The target was a phosphate acyltransferase from a Clostridiales bacterium, possibly a single domain of it. Its site combined an exposed strand edge with a neighbouring helix bearing both hydrophobic and charged side chains.

Target sequence: MVGRIKGIIRPAIGAILPCIDKEYMLIDAGANTNCKKENFLQFSEMGKIYLEKTGKKTNPKIGLLNIGTEETKGSDMHKEAYMYLKEHYEEKGLNFIGNIEARDPFTGDVDLVVSDGFTGNIFIKTLEGFRKNDIINI

Starting 67-residue minibinder: QVPYVVEFPPDPDNLEEQYREAERRHRRVARLVRADPGSERLRNRLLMIEIRLDVLAMAMQHQRENQ

Folding the sequences together gives this model.
């Protein structure tokens, strides 16, 4: 192989996470500490394949995990990922709904949460902590 | 229910070989499912292979677009 080429897919970890009356998926949950914009598109495609093939969701709503919903939010990585997803989501048949915040899967209609593995790992570990402590009351 | 972790496994090297191996495994497991149609475990195994095939096809398409 002539070396790695832009857009080569990388292994990723998907996690199926519950909320009150539904499930959602997080990818990447920890395999890729550093990601390029192309990886976020590929994670979106992988998650869509899984959710549709298993019958868990058709045309899943895909959110890019960020610290805010405006396209100017986040690191350079997040901004590049946002713009790349916005540019390519239609041609890949993805239902990209933009940036989401960590609370949105629990209170909104988000089926697939896409993030880099560092952020995703922190996300899933935080949820594990909440479940063990049963701190959230409603 | 307990969270379910799925690994998306494609090694970017030899994607076509991985696809052909998954196709062979799909045919083998499909045969087992036909012989035991009530086995939920075998049907789930077949489904995971189908997911792998789709992920590999997606990866190969990206590789073609970027070579």
């Amino acid at each position: 192989m002539v070396g790695r080429i832009k857009g080569i897919i990388r292994p990723a970890i998907g996690a199926i996470l519950p909320c009150i009356d539904k499930e959602y998926m997080l990818i990447d949950a920890g395999a890729n500490t550093n990601c390029k914009k192309e990886n976020f598109l590929q994670f979106s495609e992988m998650g869509k394949i899984y959710l549709e093939k298993t019958g868990k969701k058709t045309n899943p709503k895909i959110g890019l995990l960020n610290i805010g919903t405006e396209e100017t939010k986040g690191s350079d990585m997040h901004k590049e990922a946002y713009m790349y997803l916005k540019e390519h989501y239609e041609e890949k048949g993805l239902n990209f709904i933009g940036n989401i915040e960590a609370r949105d899967p629990f209170t909104g209609d988000v089926d697939l949460v896409v993030s880099d593995g560092f952020t995703g790992n922190i996300f899933i570990k935080t949820l594990e902590g909440f479940r063990k402590n049963d701190i959230i009351n409603i | 229910q307990v969270p379910y972790v799925v690994e998306f496994p494609p090694d970017p090297d030899n994607l076509e070989e991985q696809y052909r191996e998954a196709e062979r495994r799909h045919r083998r497991v499909a045969r087992l499912v036909r012989a035991d149609p009530g086995s939920e475990r075998l049907r789930n195994r077949l489904l995971m292979i189908e997911i792998r095939l789709d992920v590999l096809a997606m990866a190969m398409q990206h590789q073609r677009e970027n070579q």

The binder's first strand paired with target Ala12, Gly14 and Ile16, while its second helix lay along the target helix from Gln42 to Thr54. Every structure and outcome here was computed, not measured. Each variant carried two binder swaps and was compared with the template, the best design up to that point.

The first variant combined Val6Gln and Leu47Glu. Val6 had paired with target Gly14 and touched Tyr50; Leu47 had rested against target Lys53 and Thr54. The modelled interface deteriorated sharply. No reliable placement emerged, perhaps because two hydrophobic contacts had turned polar.

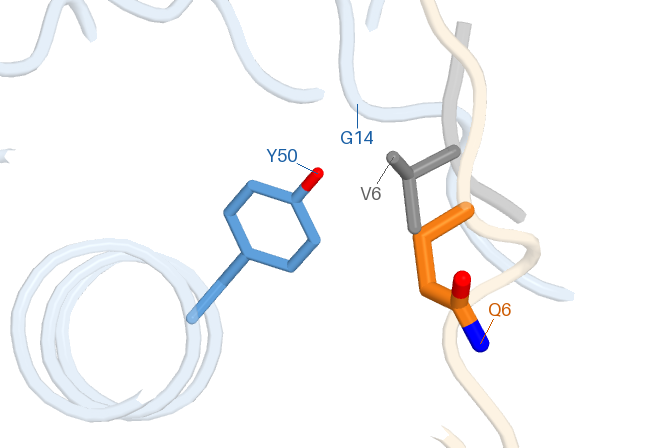
Val6Gln near target Gly14 and Tyr50, with the old side chain gray, the new one orange and target residues blue. Dashes in these pictures mark polar contacts in a single prediction; only those that persist from model to model count as bonds in the text.

Next came Tyr4Leu, in the loop hydrogen-bonded to target Ile16's backbone, and Val55Ile, facing target Met46 and Ile49. The modelled interface deteriorated. Ile55 kept its partners, but Leu4 traded the backbone bond for contact with target Tyr50. The binder moved and its Phe8 lost Tyr50, suggesting disturbed strand packing.

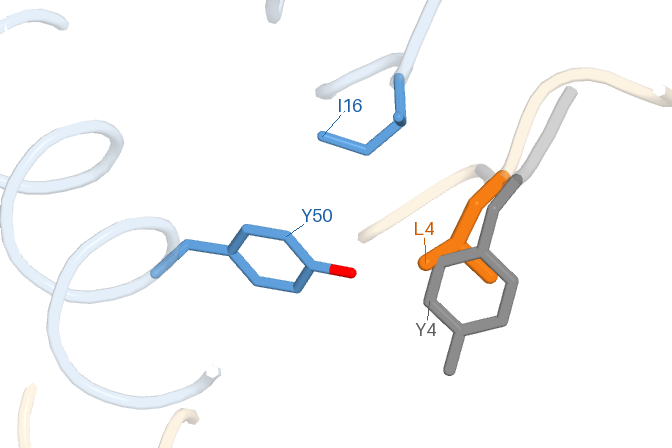
Tyr4Leu with target Ile16 and Tyr50.

Glu7Gln and Phe8Tyr both altered the strand. Glu7 had grazed target Ala12 and Ile13, whereas Phe8 had paired with Ala12 and nestled among Met25, Ile27, Met46 and Tyr50. A large deterioration of the modelled interface followed. Gln7 took over the Ala12 bond, Tyr8 touched only target Pro11, and Val6 lost its contacts. The strand apparently slipped, possibly because the hydrophobic pocket disfavored a hydroxyl.

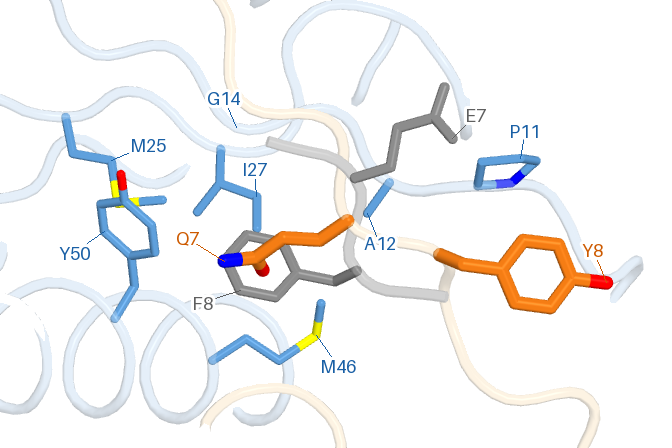
Phe8Tyr and Glu7Gln with target Pro11, Ala12, Gly14, Met25, Ile27, Met46 and Tyr50.

Leu47Glu and Ile51Glu replaced helix residues covering target Tyr50, Lys53 and Thr54. The modelled interface deteriorated greatly, and the docking became uncertain. Despite the target's nearby lysine, this patch seemed to need hydrocarbon more than complementary charge.

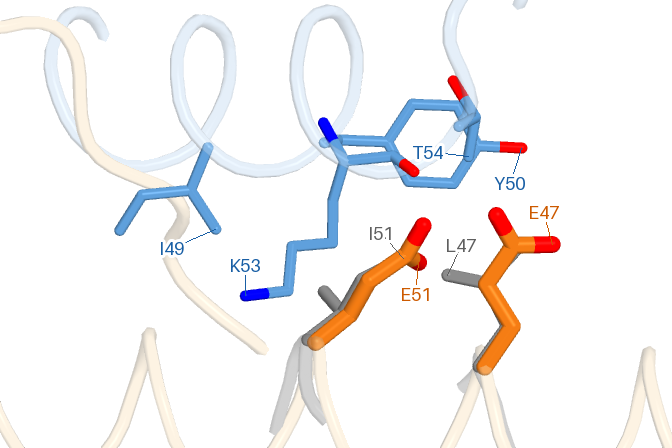
Ile51Glu and Leu47Glu, laid onto the template's pose, with target Ile49, Tyr50, Lys53 and Thr54.

Asp13Lys and Asn66Tyr changed a loop residue and one near the helix end, neither with a lasting target contact. The modelled interface held steady. Tyr66 reached target Lys6 and Gly7 and hydrogen-bonded to Tyr84, but these peripheral contacts apparently added little. The template stayed.

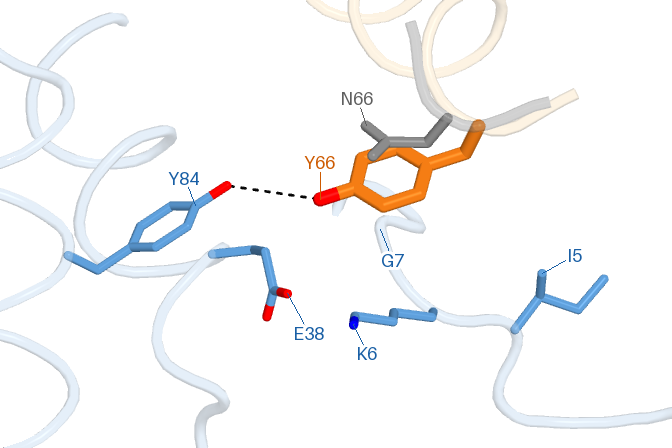
Asn66Tyr with target Ile5, Lys6, Gly7, Glu38 and Tyr84.

Ile51Val shortened the side chain against target Tyr50 and Lys53, while His62Gln replaced one touching target Gln42 and hydrogen-bonding to Glu45. The modelled interface deteriorated severely, leaving no dependable arrangement. Reduced packing or the missing histidine could have been responsible.

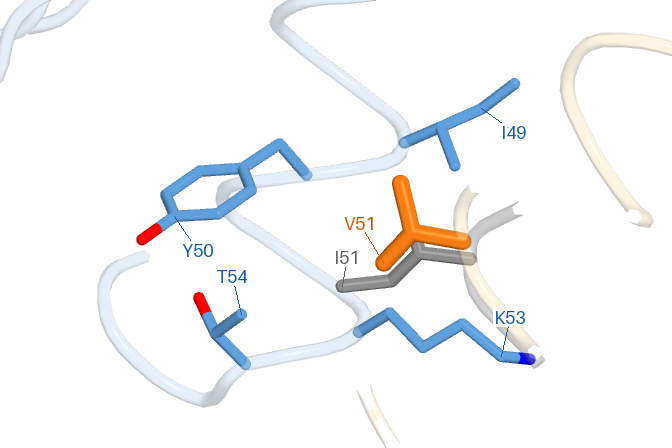
Ile51Val with target Ile49, Tyr50, Lys53 and Thr54.

Asp13Ala, at the contact-free loop position, accompanied Met58Leu, where methionine had lain across target Glu45 and Met46. Here the modelled interface deteriorated markedly. Ala13 touched nothing steadily and Leu58 retained only Glu45, suggesting that a branched chain could not match methionine's reach.

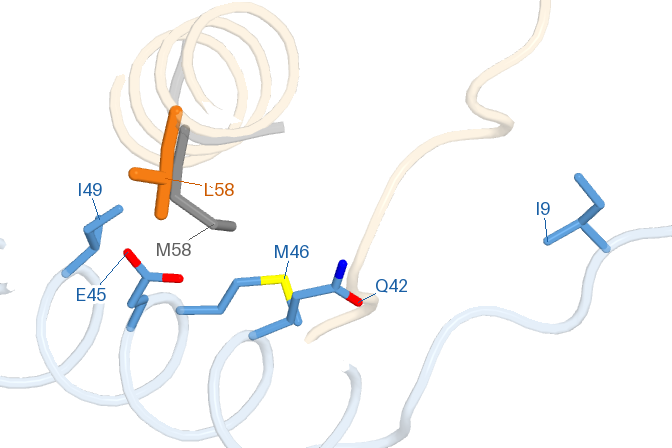
Met58Leu with target Ile9, Gln42, Glu45, Met46 and Ile49.

Val6Ile enlarged the strand residue by target Gly14 and Tyr50; Asp54Phe replaced a helix residue that touched target Ile49 and formed a salt bridge with Lys53. The modelled interface deteriorated steeply. The binder could not be placed with confidence, plausibly through crowding or loss of the charge pair.

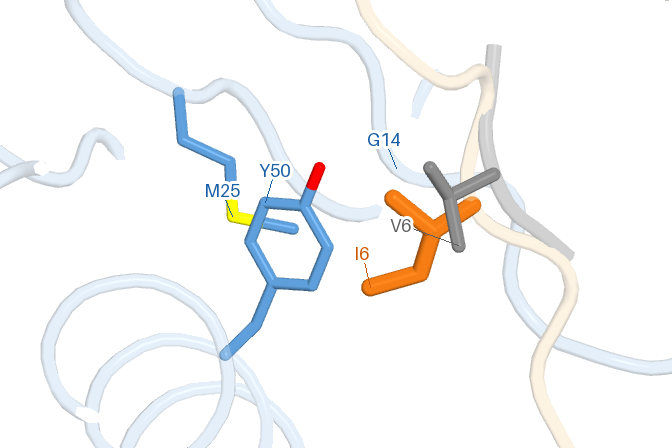
Val6Ile with target Gly14, Met25 and Tyr50.

Tyr4Thr and Met58Ile revisited the residues meeting target Ile16 and target Glu45 and Met46, respectively. The result was a deterioration of the modelled interface. Thr4 kept the backbone bond and leaned against Ile16. Ile58 touched Glu45 and Ile49 but, like leucine, missed Met46, which may have mattered.

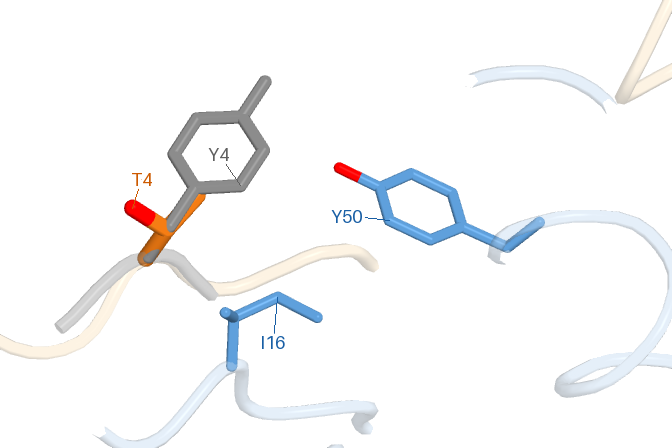
Tyr4Thr with target Ile16 and Tyr50.

Tyr4Glu, again opposite target Ile16, was paired with Ala59Leu, where alanine had touched target Ile9. The modelled interface improved, and this variant became the template. Glu4 kept the backbone bond, packed against Ile16, hydrogen-bonded to target Tyr50 and formed a salt bridge with Lys56. Leu59 met target Gln42 and Met46 as the binder repositioned. Either the polar anchoring or the fuller packing could have helped.

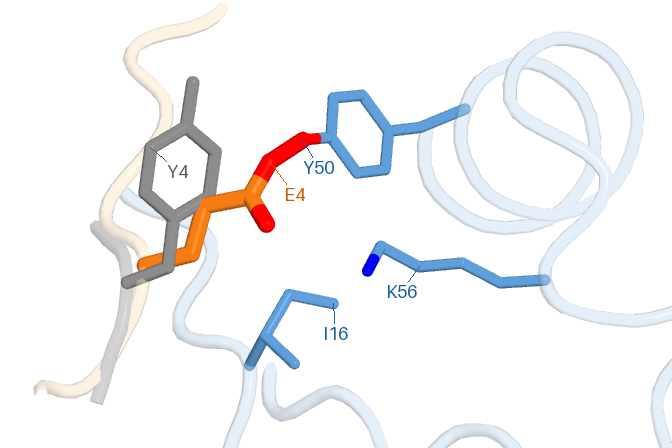
Tyr4Glu with target Ile16, Tyr50 and Lys56.

Leu47Tyr and Val55Phe put rings where aliphatic chains had met target Lys53 and Thr54, and target Met46 and Ile49. The modelled interface deteriorated drastically. No credible docking remained, probably because the closely apposed helices lacked room.

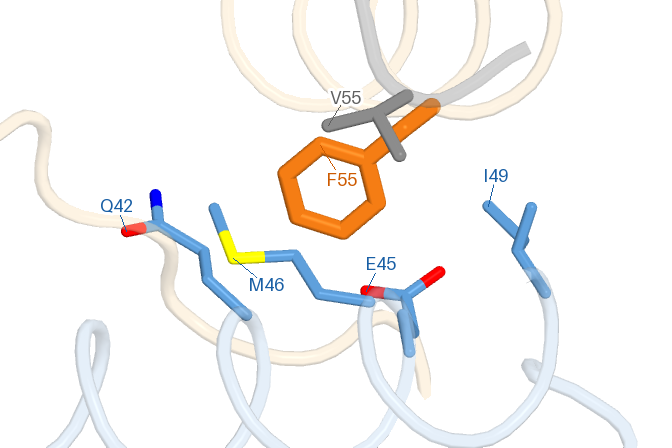
Val55Phe, laid onto the template's pose, with target Gln42, Glu45, Met46 and Ile49.

Val2Pro, in the opening loop, and Arg45Glu, in the second helix, replaced residues without persistent target contacts. The modelled interface improved, and both swaps were carried forward. Neither new residue engaged the target, although binder Val6 now nestled against target Gly14. The contacts did not clearly explain the gain; a stiffer terminus or altered charge might have contributed.

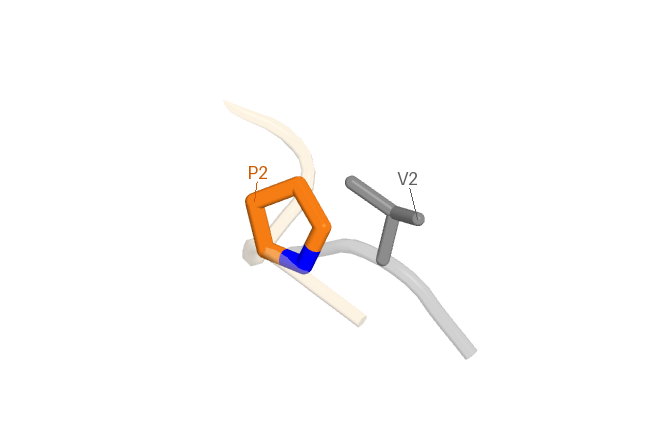
Val2Pro, with no target residue close enough to draw.

Asp11Ser changed a loop residue that in this template bound target Arg4 through backbone and salt bridge and touched Ile9. Ile51Ser changed the contact with target Tyr50 and Lys53. The modelled interface deteriorated heavily, with no trustworthy placement. Serine presumably replaced neither the charge nor the hydrophobic bulk.

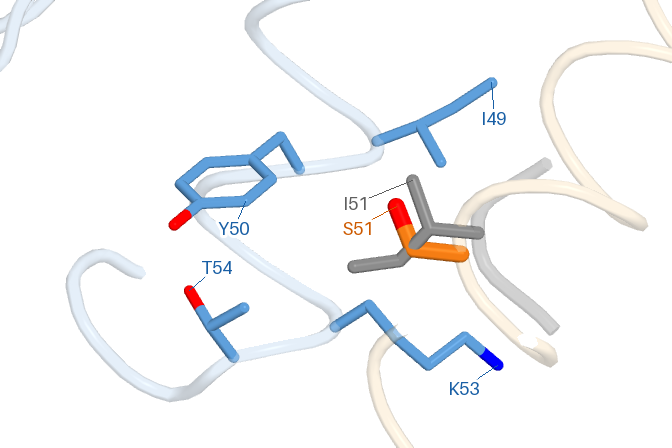
Ile51Ser with target Ile49, Tyr50, Lys53 and Thr54.

Gln1Asn altered the free terminus, and Pro9Asn a loop residue that had brushed target Met46. The modelled interface was essentially unchanged, so the template remained. Asn9 skimmed target Pro11, and gains around target Ile9 may have offset small losses along the strand.

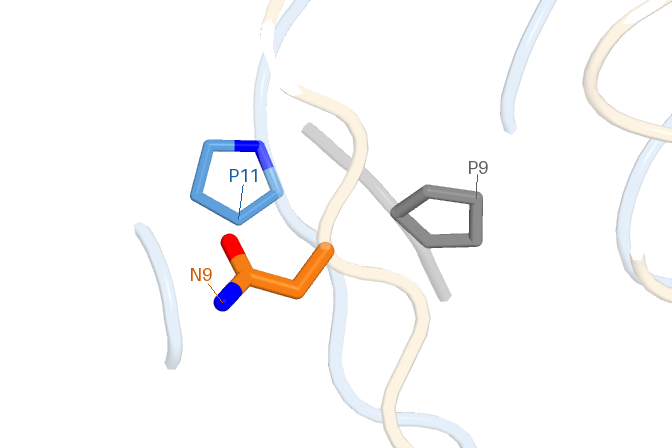
Pro9Asn with target Pro11.

Pro3Phe enlarged the loop residue against target Leu17, and Phe8Leu shrank the one in the pocket. For the modelled interface this brought a large deterioration. Phe3 spread to target Pro18, Ile124, Leu127, Glu128 and Arg131, while Leu8 kept its backbone bond and pocket neighbours, except for packing against target Ala12. Leucine may have underfilled the pocket, but the contacts alone did not explain so large a loss.

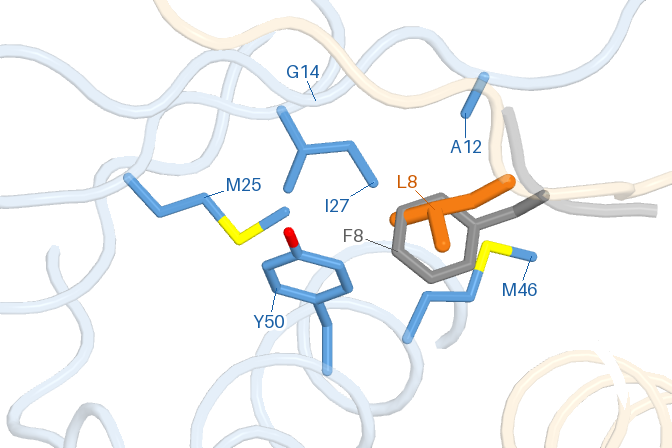
Phe8Leu with target Ala12, Gly14, Met25, Ile27, Met46 and Tyr50.

Asp13Ser replaced a residue by now salt-bridged to target Arg4, and Gln63Leu a helix residue just within reach of that arginine. The modelled interface stayed level, and neither swap was kept. Ser13 lost the bridge while Leu63 met target Ile5 and Ile9, possibly an even exchange.

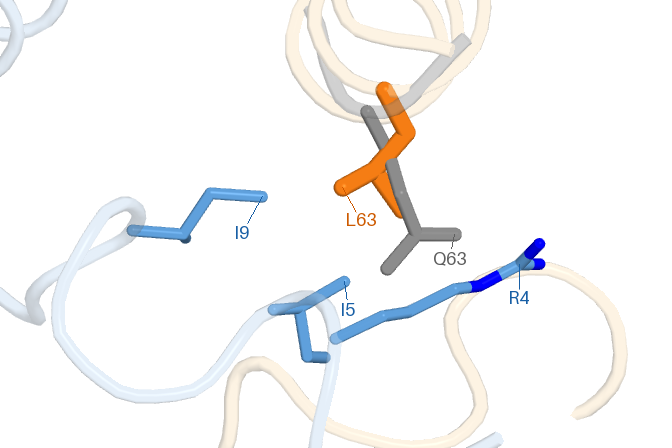
Gln63Leu with target Arg4, Ile5 and Ile9.

Glu4Gln neutralized the partner of target Tyr50 and Lys56, while Phe8Tyr again added a hydroxyl to the pocket residue. The modelled interface deteriorated substantially. Both backbone bonds survived, but Gln4 lost its side-chain contacts and Tyr8 no longer packed against target Ala12 or Tyr50. The missing charge and the hydroxyl were both plausible causes.

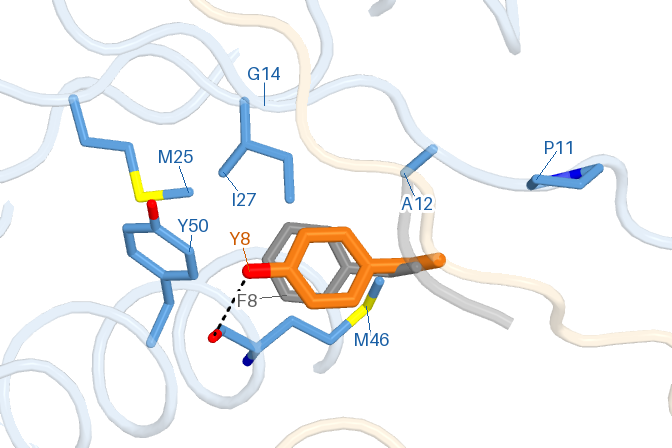
Phe8Tyr with target Pro11, Ala12, Gly14, Met25, Ile27, Met46 and Tyr50.

Met58Gln and Leu59Asn placed amides where two hydrophobic chains had covered target Gln42 and Met46, with Met58 also touching target Glu45. The modelled interface deteriorated sharply and the binder's position became doubtful. Polar groups were probably poor cover for the target's methionine.

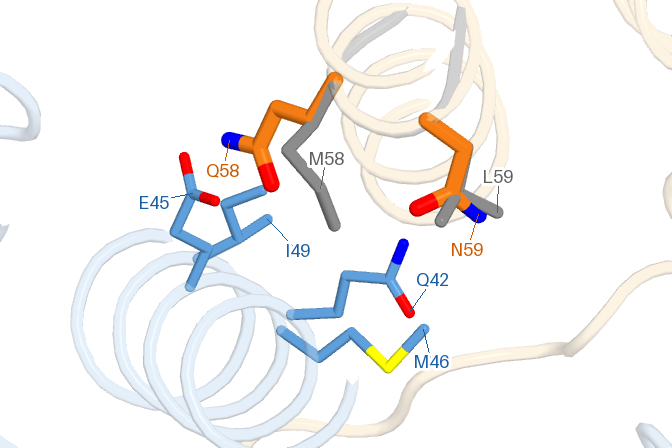
Met58Gln and Leu59Asn, laid onto the template's pose, with target Gln42, Glu45, Met46 and Ile49.

The best design carried Val2Pro, Tyr4Glu, Arg45Glu and Ala59Leu. Its modelled interface was confidently predicted and greatly improved over the start.

Final sequence: QPPEVVEFPPDPDNLEEQYREAERRHRRVARLVRADPGSERLRNELLMIEIRLDVLAMLMQHQRENQ

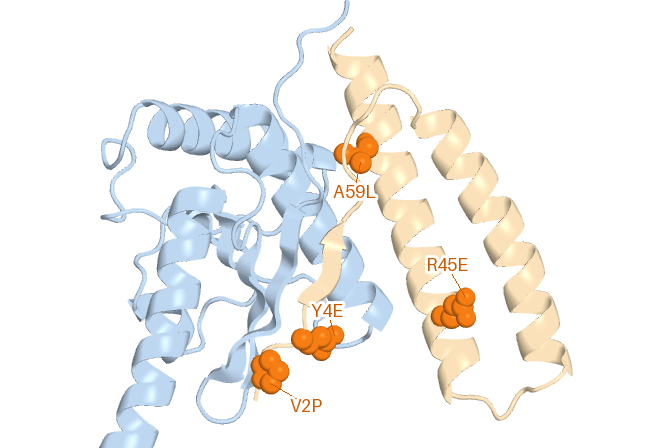
The final complex, with the target pale blue, the binder pale orange and side chains differing from the start as orange spheres.

Because swaps came in pairs, individual preferences remained inferences. The predictions favored backbone pairing from binder positions 4, 6 and 8 to target Ile16, Gly14 and Ala12, with compact Val6 and with Phe8 in the hydrophobic pocket. On the binder's helix they favored aliphatic Leu47, Ile51 and Val55, plus flexible Met58 and Leu59 over target Met46. Around this core, they favored binder acids facing target bases (Glu4 to Lys56, Asp11 to Arg4 and Asp54 to Lys53), with binder His62 bonded to target Glu45.

The predictions disfavored variants with polar residues in the core, rings at binder positions 47 and 55, branched chains at 58, or tyrosine or leucine at 8. Extra contacts at the rim did not by themselves raise predicted binding.